The target is a DUF3365 domain-containing protein from a Flavobacteriales bacterium.

Target sequence: MRHWMISFVLVGFASCTATAPLDETAALEKGKRITSATFQALSARLSAAMQAGGPARAVEYCSLNALPLVDSISVAEGVHIKRTSDRLRAVHDSPDADEKRALQVMLDQWAQGNAGTVLSDVRMLGDSVAYYQPILIASPTCLKCHGTAGLDLDSNAFAVITQHYPEDAATGYALGELRGMWSIRWKN

Starting antibody Fv, numbered sequentially along each chain: VH: QVQLQESGGGLVQPRGSLKLSCAASGFTFSNYIMNWVRQAPGKGLEWVARIVNKKYNYATYYADSVRDRFTISRDDSQSMLYLQMNNLKTEDTGIYYCVRRDNTISLDYWGQGTTLTVSS VL: DIQLTQSPSSLAVSAGEKVTMNCKSSQNVYSEDFGINFLAWYRQKPGQSPKLLIYWASNRESGVPDRFTGSGSGTDFTLTISSVQAEDLAVYYCKQTFNGTTFGGGTKLEIK

Modelled complex:
């Protein structure tokens, strides 16, 4: 009896593009670095505007220049940078569905009183990394543009806000409130 | 001008029930997260319960020592905070404070307190 | 749960003296994301309810005299009264809100 053993060589077509697992430590460090650099660039410009013409000049600067500055850093870093909130000043910062969910988790944890557990977060969205970092009203200076009219909101700033942001929802904050979050996205 | 006034304390037997009330004035009550904090006679402070505002769906949180026995609630239309206390134990004896939480997650205004005594 | 240990449990000083009292946390209460220590100090005078003195470890609440200073970071915190006055007779509590809400056991300050 001759048994013909036909050896089938299984030629597997391996994909040249294997999805790498998310390196959370590296992603958190990248998001933190880019957030810090973007914040420092904006803060330097806002400080100059504040010194030149107070809170009103700073709001005017943001209405004209903040988005172009953030966009230039986004291009340089190969990412997409947004500062988003549940109470917006600028419509172009509107949150998408994942951003809304992440911000709601942060707000719920803040309401719980587990403030130390409100952390920067990172996840995969398809083939992209999404980095989220909370933004707090940490200084009375923030309230000159985000505070309450007739109390700590600068009256000249309020006039400029009303003129440039007719749908503004980003007044009436108090010291210690969670203002929103940084949202940074890039291909993994 | 912030005022918090507790009421409804008294003497209760073990396993009994009591409901505390707190009347708030001088601020927009519906915007604030509210707490109960207690103090046993001659002892320190213990956080008891928290209720968030409408924005966070009135979520409630409890200390482990009171979970499933106490219920915090609020009525924003009347500016009232409540604490329903069931299956009371002698360890629940103390002064109960109605407390406002500020946005720095600090307890910035306290009522004068109402006394609960659980004794057979 | 995060435990707070206050020391000393009590002390007595003369008016005008400097007082230092400590609060030690069983876990770090510093948030790197916010740059904030979630530690507060409260004063409770005899027969009164507690009053907030210090928030975020070192920020003085409005209306609190300059003689009250909060300091420290991470796990070790200090409340200092630079020149004690008769009205400072009280029990002082630290509180953390990093994870949950817990109070220290208190430090009783008496004036000789």
């Amino acid at each position: 009896m001759r048994h013909w053993m036909i050896s089938f060589v299984l030629v597997g077509f391996a994909s040249c593009t294997a999805t790498a697992p998310l390196d959370e430590t590296a992603a958190l460090e990248k998001g933190k670095r880019i957030t810090s650099a973007t914040f420092q660039a904006l803060s330097a410009r806002l400080s100059a505007a504040m010194q030149a013409g107070g809170p009103a000049r700073a709001v005017e600067y943001c209405s004209l220049n903040a988005l172009p500055l953030v966009d230039s850093i986004s291009v340089a870093e190969g990412v997409h940078i947004k500062r988003t909130s549940d109470r917006l000043r600028a419509v172009h910062d509107s949150p998408d569905a994942d951003e809304k969910r992440a911000l709601q988790v942060m707000l719920d944890q803040w309401a719980q009183g587990n403030a130390g557990t409100v952390l920067s977060d990172v996840r995969m969205l398809g083939d992209s990394v999404a980095y989220y970092q909370p933004i707090l009203i940490a200084s009375p200076t923030c309230l000159k543009c985000h505070g309450t009219a007739g109390l700590d909101l600068d009256s000249n700033a309020f006039a400029v806000i009303t003129q440039h942001y007719p749908e503004d929802a980003a007044t009436g904050y108090a010291l210690g409130e969670l203002r929103g979050m940084w949202s940074i996205r890039w291909k993994n | 001008q912030v005022q918090l006034q507790e009421s409804g304390g008294g003497l209760v037997q073990p396993r009994g029930s009591l409901k505390l009330s707190c009347a708030a004035s001088g601020f927009t009550f519906s915007n604030y997260i509210m707490n109960w904090v207690r103090q046993a006679p001659g002892k320190g402070l213990e956080w008891v319960a928290r209720i968030v505002n409408k924005k966070y769906n009135y979520a409630t949180y409890y200390a482990d020592s009171v979970r499933d026995r106490f219920t915090i609630s609020r009525d924003d239309s009347q500016s009232m905070l409540y604490l329903q206390m069931n299956n009371l134990k002698t360890e629940d004896t103390g002064i109960y404070y109605c407390v406002r939480r500020d946005n720095t997650i600090s307890l910035d205004y306290w009522g004068q307190g109402t006394t609960l005594t659980v004794s057979s | 749960d995060i435990q707070l240990t206050q020391s000393p449990s009590s002390l007595a000083v003369s008016a005008g003296e400097k007082v230092t009292m400590n609060c030690k946390s069983s876990q770090n209460v510093y948030s790197e994301d916010f740059g904030i220590n979630f530690l507060a100090w409260y004063r409770q005078k005899p027969g009164q309810s507690p009053k907030l003195l210090i928030y975020w470890a070192s920020n003085r609440e409005s209306g609190v005299p300059d003689r009250f200073t909060g300091s420290g970071s991470g796990t070790d915190f200090t409340l200092t009264i630079s020149s004690v006055q008769a009205e400072d007779l009280a029990v002082y509590y630290c509180k953390q809100t990093f994870n949950g809400t817990t109070f220290g056991g208190g430090t009783k300050l008496e004036i000789k």

All structures and binding effects here are model predictions, and experiments might show something different.

## Mutant 1

With light-chain I36T, W56M and G100Y, the antibody is predicted to bind much more weakly than the starting design, which remains the baseline. Light-chain W56 in CDR-L2 covers target L136, L175 and G176, whereas methionine reaches only G176. Light-chain Y100 adds a backbone hydrogen bond to target G113, and light-chain position 36 stays peripheral. Losing the broad indole ring is a plausible cause, though the three mutations are not separated.

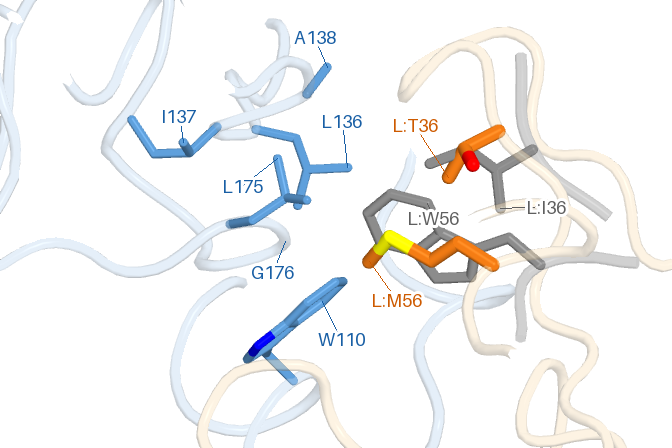
Light-chain W56M and I36T, with old side chains in gray, new ones in orange and target residues, including L136, L175 and G176, in blue. Dashes in these pictures mark polar contacts in a single prediction; the text counts only contacts that most of the models share.

## Mutant 2

Heavy-chain I105Q leaves predicted binding about the same, so the baseline stands. In CDR-H3, isoleucine rests against target W110 and G113, while glutamine hydrogen-bonds to the W110 backbone and touches A115. The new polar contact may roughly offset the lost nonpolar packing.

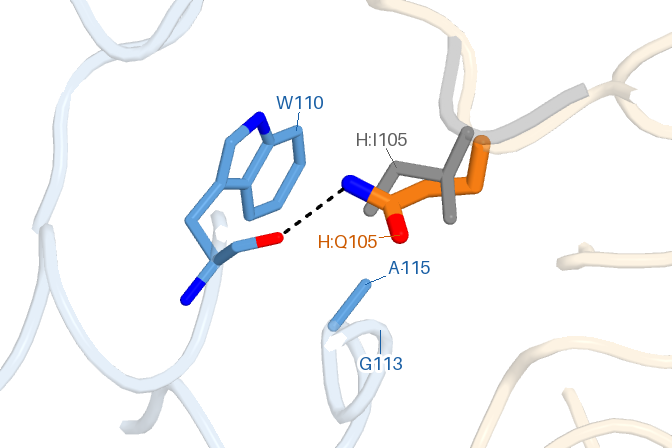
Heavy-chain I105Q beside target W110, G113 and A115.

## Mutant 3

Combining heavy-chain N103H with light-chain V29L and D33N gives tighter predicted binding and a new baseline. The histidine keeps CDR-H3 against target G176 and E177 and also reaches A174. In CDR-L1, light-chain N33 retains a hydrogen bond to target S120, trades one to the S120 backbone for one to the V118 backbone, and meets P134. Light-chain position 29 makes no lasting contact before or after. Either loop's wider reach could explain the gain.

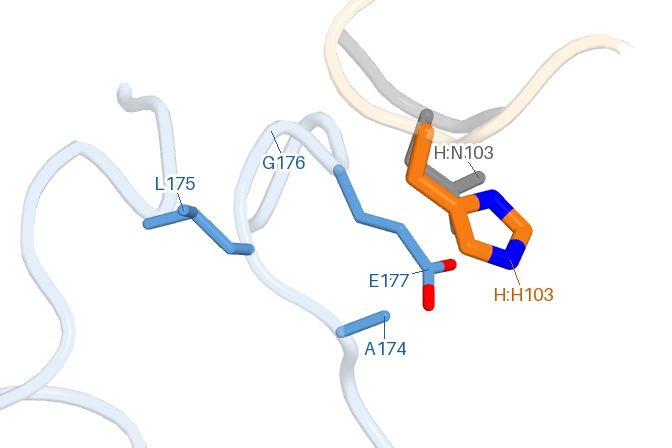
Heavy-chain N103H with target A174, L175, G176 and E177.

## Mutant 4

Heavy-chain R101M plus light-chain F98Y is predicted to bind more weakly and is dropped. The CDR-H3 arginine donates hydrogen bonds to the backbone of target W110 and A111, which a methionine side chain cannot do. In CDR-L3, tyrosine keeps phenylalanine's contacts with target G116 and adds a hydrogen bond, apparently too little to compensate.

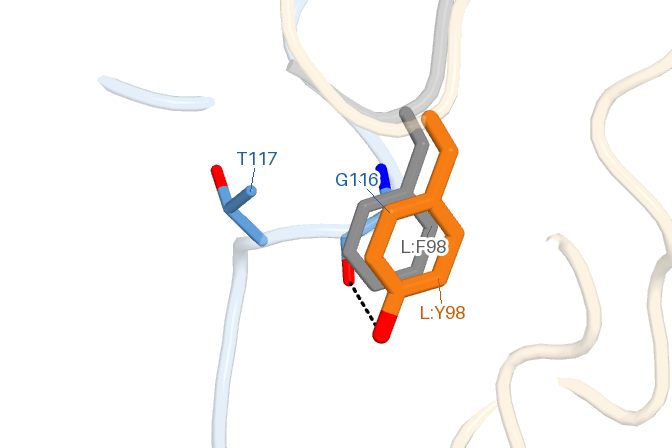
Light-chain F98Y next to target G116 and T117.

## Mutant 5

The heavy-chain V52L mutant is predicted to bind more tightly and becomes the baseline. Both side chains sit against target A111 from CDR-H2, and the longer leucine may fill the space around that small alanine better. A close approach between two positive charges, heavy-chain K55 and target R87, also disappears, which could contribute.

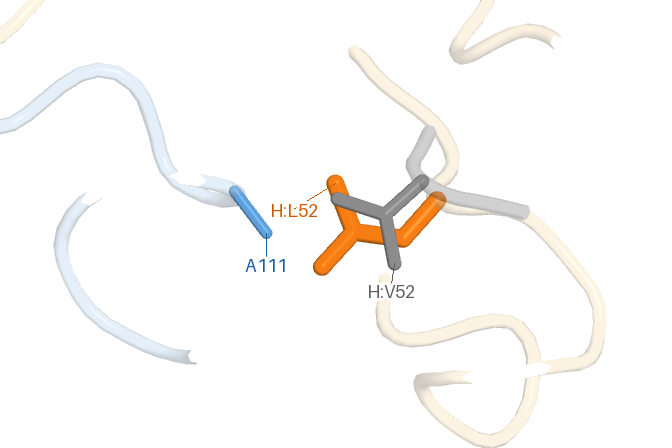
Heavy-chain V52L at target A111.

## Mutant 6

Together, heavy-chain D102A and I105Q tighten predicted binding, and both enter the baseline. The glutamine gives up isoleucine's contact with target G113 but both touches W110 and hydrogen-bonds to its backbone. Neither residue at heavy-chain position 102 engages the target steadily. Since I105Q alone makes little difference on an earlier baseline, removing the aspartate may help indirectly, although the intervening mutations could also matter.

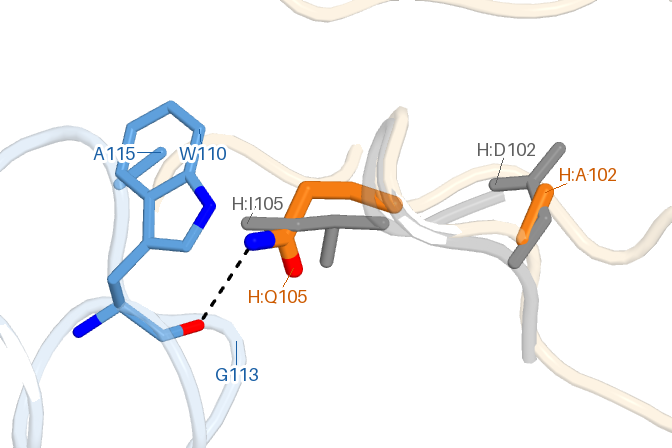
Heavy-chain D102A and I105Q, shown with target W110, G113 and A115.

## Mutant 7

Predicted binding is much weaker with heavy-chain L52F, so leucine stays. Phenylalanine extends beyond target A111 to Q112, but heavy-chain R50 loses its hydrogen bond to the Q112 backbone and heavy-chain Y56 leaves target L107. The ring seems too bulky for a site that accepts valine and favors leucine.

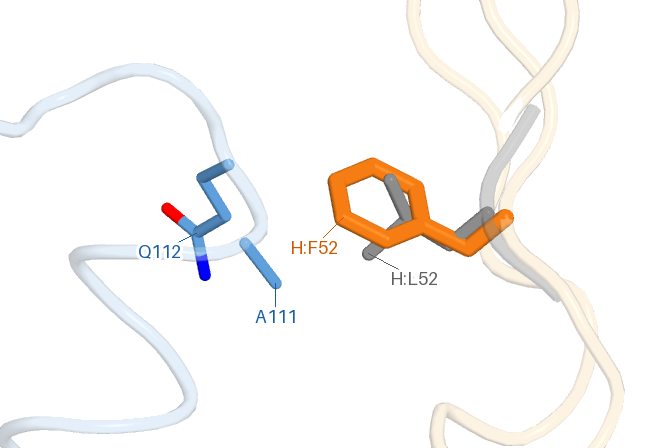
Heavy-chain L52F beside target A111 and Q112.

## Mutant 8

A mutant carrying heavy-chain Y56H and light-chain F34S is predicted to bind more weakly, leaving the baseline unchanged. The CDR-H2 histidine keeps tyrosine's packing against target L107 and A111 and turns the D108 contact into a hydrogen bond. The larger change is in CDR-L1, where phenylalanine nestles among target W110, V118, P134, L136 and L178, while serine only grazes L136. Vacating this hydrophobic patch is the likelier cost.

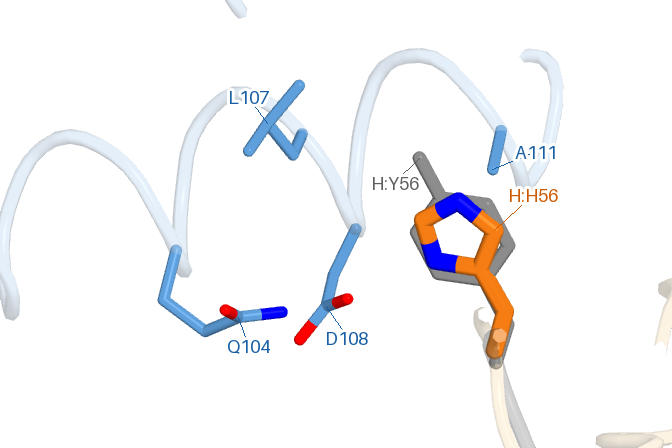
Heavy-chain Y56H with target Q104, L107, D108 and A111.

## Mutant 9

Pairing heavy-chain R101M with light-chain N99S weakens predicted binding sharply, and neither is kept. The arginine's hydrogen bond to the target A111 backbone disappears, as does the backbone bond between light-chain G100 and target G113. Light-chain position 99 only brushes the target with either side chain, so suspicion falls on R101M.

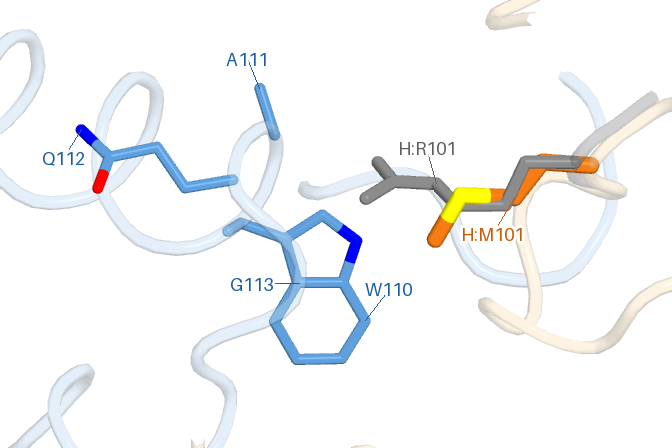
Heavy-chain R101M near target W110, A111, Q112 and G113.

## Mutant 10

With heavy-chain I33A and R101M, the design is predicted to bind more weakly, and the baseline holds. In CDR-H1, alanine loses isoleucine's contact with target A111. The methionine skims A111 without arginine's hydrogen bond, and light-chain G100 again loses its bond to target G113. New contacts elsewhere, including heavy-chain L52 against target Q112, may soften these losses.

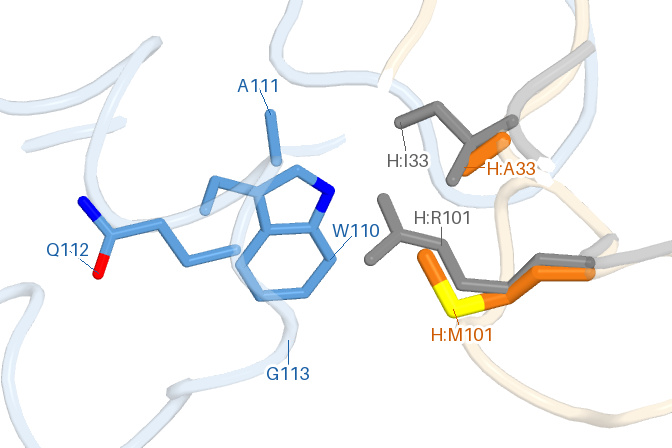
Heavy-chain I33A and R101M with target W110 through G113.

## Mutant 11

On its own, heavy-chain R101M is predicted to bind much more weakly and is discarded. The hydrogen bond to the target A111 backbone gives way to a glancing contact with G113, and heavy-chain Q105 stops packing against target W110. This isolates the arginine's importance, probably as a donor to backbone carbonyls near the end of a target helix. The contacts do not settle why mutants 4 and 10 suffer less.

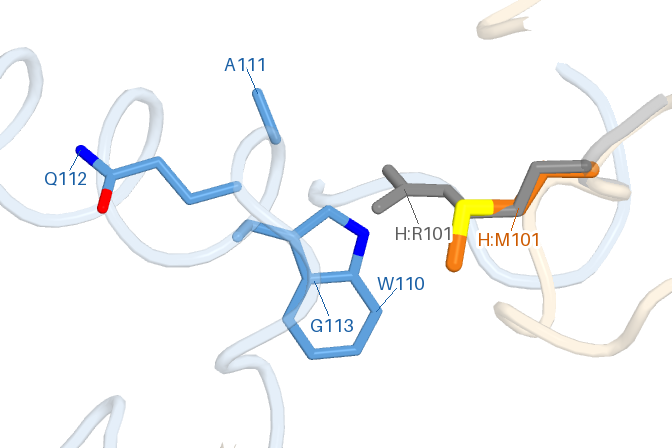
Heavy-chain R101M alongside target W110, A111, Q112 and G113.

## Mutant 12

Heavy-chain R50S and Y56H with light-chain G100T yield weaker predicted binding and are not carried forward. Serine loses arginine's hydrogen bond to the target Q112 backbone, and heavy-chain Y61 also loses its bond to Q112. The threonine keeps glycine's backbone bond to target G113 but not the one to N114. Histidine's new bond to target D108 seems insufficient to cover these losses, though no single mutation can be blamed.

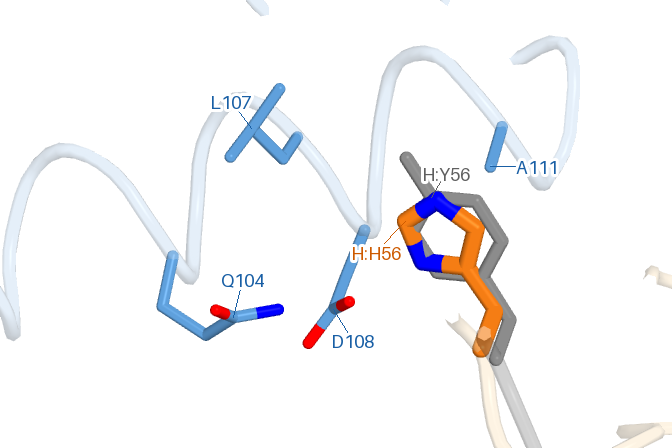
Heavy-chain Y56H near target L107, D108 and A111.

## Mutant 13

The light-chain Y55R mutant is predicted to bind about as tightly as the baseline, which is retained. This framework tyrosine lies against target L175, which arginine hardly reaches, while light-chain N33 gains contact with target P134. The tyrosine's packing may contribute little, or the two changes may cancel.

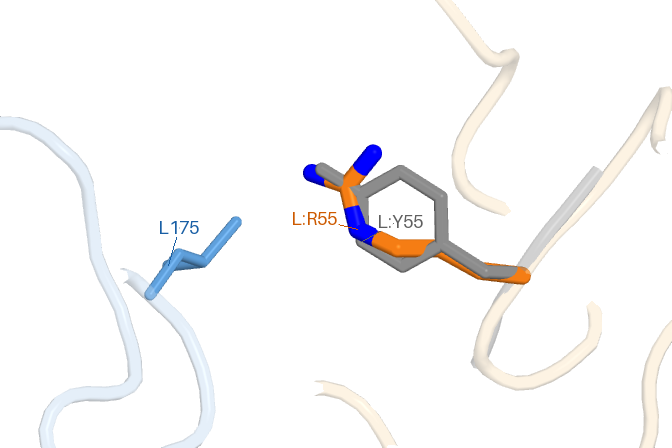
Light-chain Y55R beside target L175.

## Mutant 14

Heavy-chain Y56V and light-chain F38L together weaken predicted binding, so both are left out. Valine keeps target A111 but loses L107 and D108, while leucine in CDR-L1 keeps target A115 but loses W110. Each replaces an aromatic ring with a smaller side chain, and either loss of coverage could be responsible.

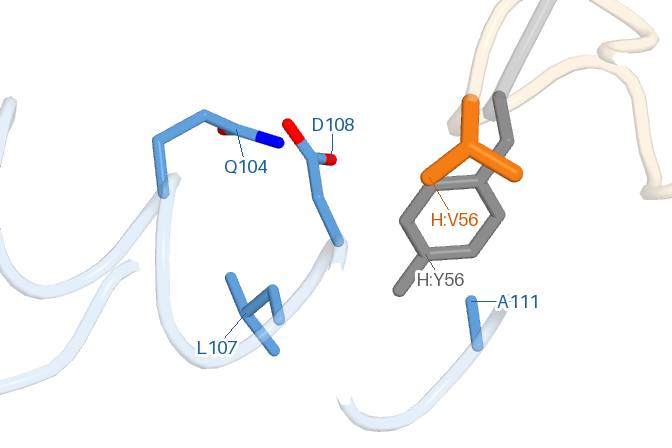
Heavy-chain Y56V with target L107, D108 and A111.

## Final design

The best design is mutant 6, which is predicted to bind much more tightly than the start. It carries heavy-chain V52L, D102A, N103H and I105Q, and light-chain V29L and D33N.

Final sequence: VH: QVQLQESGGGLVQPRGSLKLSCAASGFTFSNYIMNWVRQAPGKGLEWVARILNKKYNYATYYADSVRDRFTISRDDSQSMLYLQMNNLKTEDTGIYYCVRRAHTQSLDYWGQGTTLTVSS VL: DIQLTQSPSSLAVSAGEKVTMNCKSSQNLYSENFGINFLAWYRQKPGQSPKLLIYWASNRESGVPDRFTGSGSGTDFTLTISSVQAEDLAVYYCKQTFNGTTFGGGTKLEIK

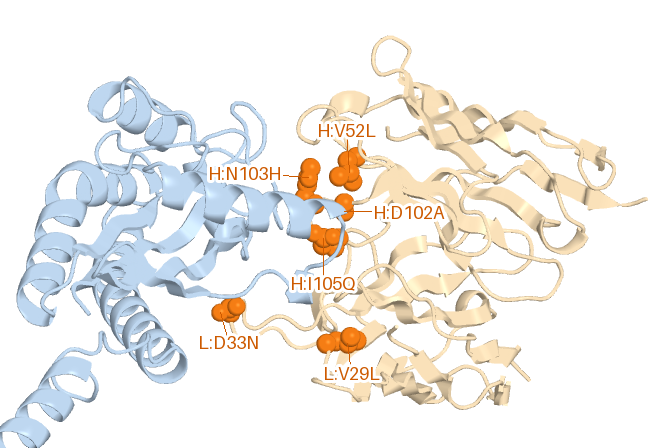
The final complex, with the target in pale blue, the antibody in pale orange and side chains that differ from the start as orange spheres.

## What the target wants

The predictions favor hydrogen bonds to the target backbone from W110 to G116. Heavy-chain R101 has the clearest support, with heavy-chain R50 and Q105 and the backbones of light-chain F98 and G100 supplying further bonds. Against target A111, they favor a medium aliphatic side chain, leucine, at heavy-chain position 52.

Combined mutations suggest, less directly, keeping aromatic rings on the hydrophobic surfaces: light-chain F34, F38 and W56 around target W110, L136 and L175, and heavy-chain Y56 over target L107. Heavy-chain H103 and light-chain N33 are favored as part of a group, while light-chain position 55 tolerates arginine.

The predictions argue against methionine at heavy-chain position 101, phenylalanine at heavy-chain position 52, and shrinking the central aromatic residues, even when a hydrogen bond is gained elsewhere.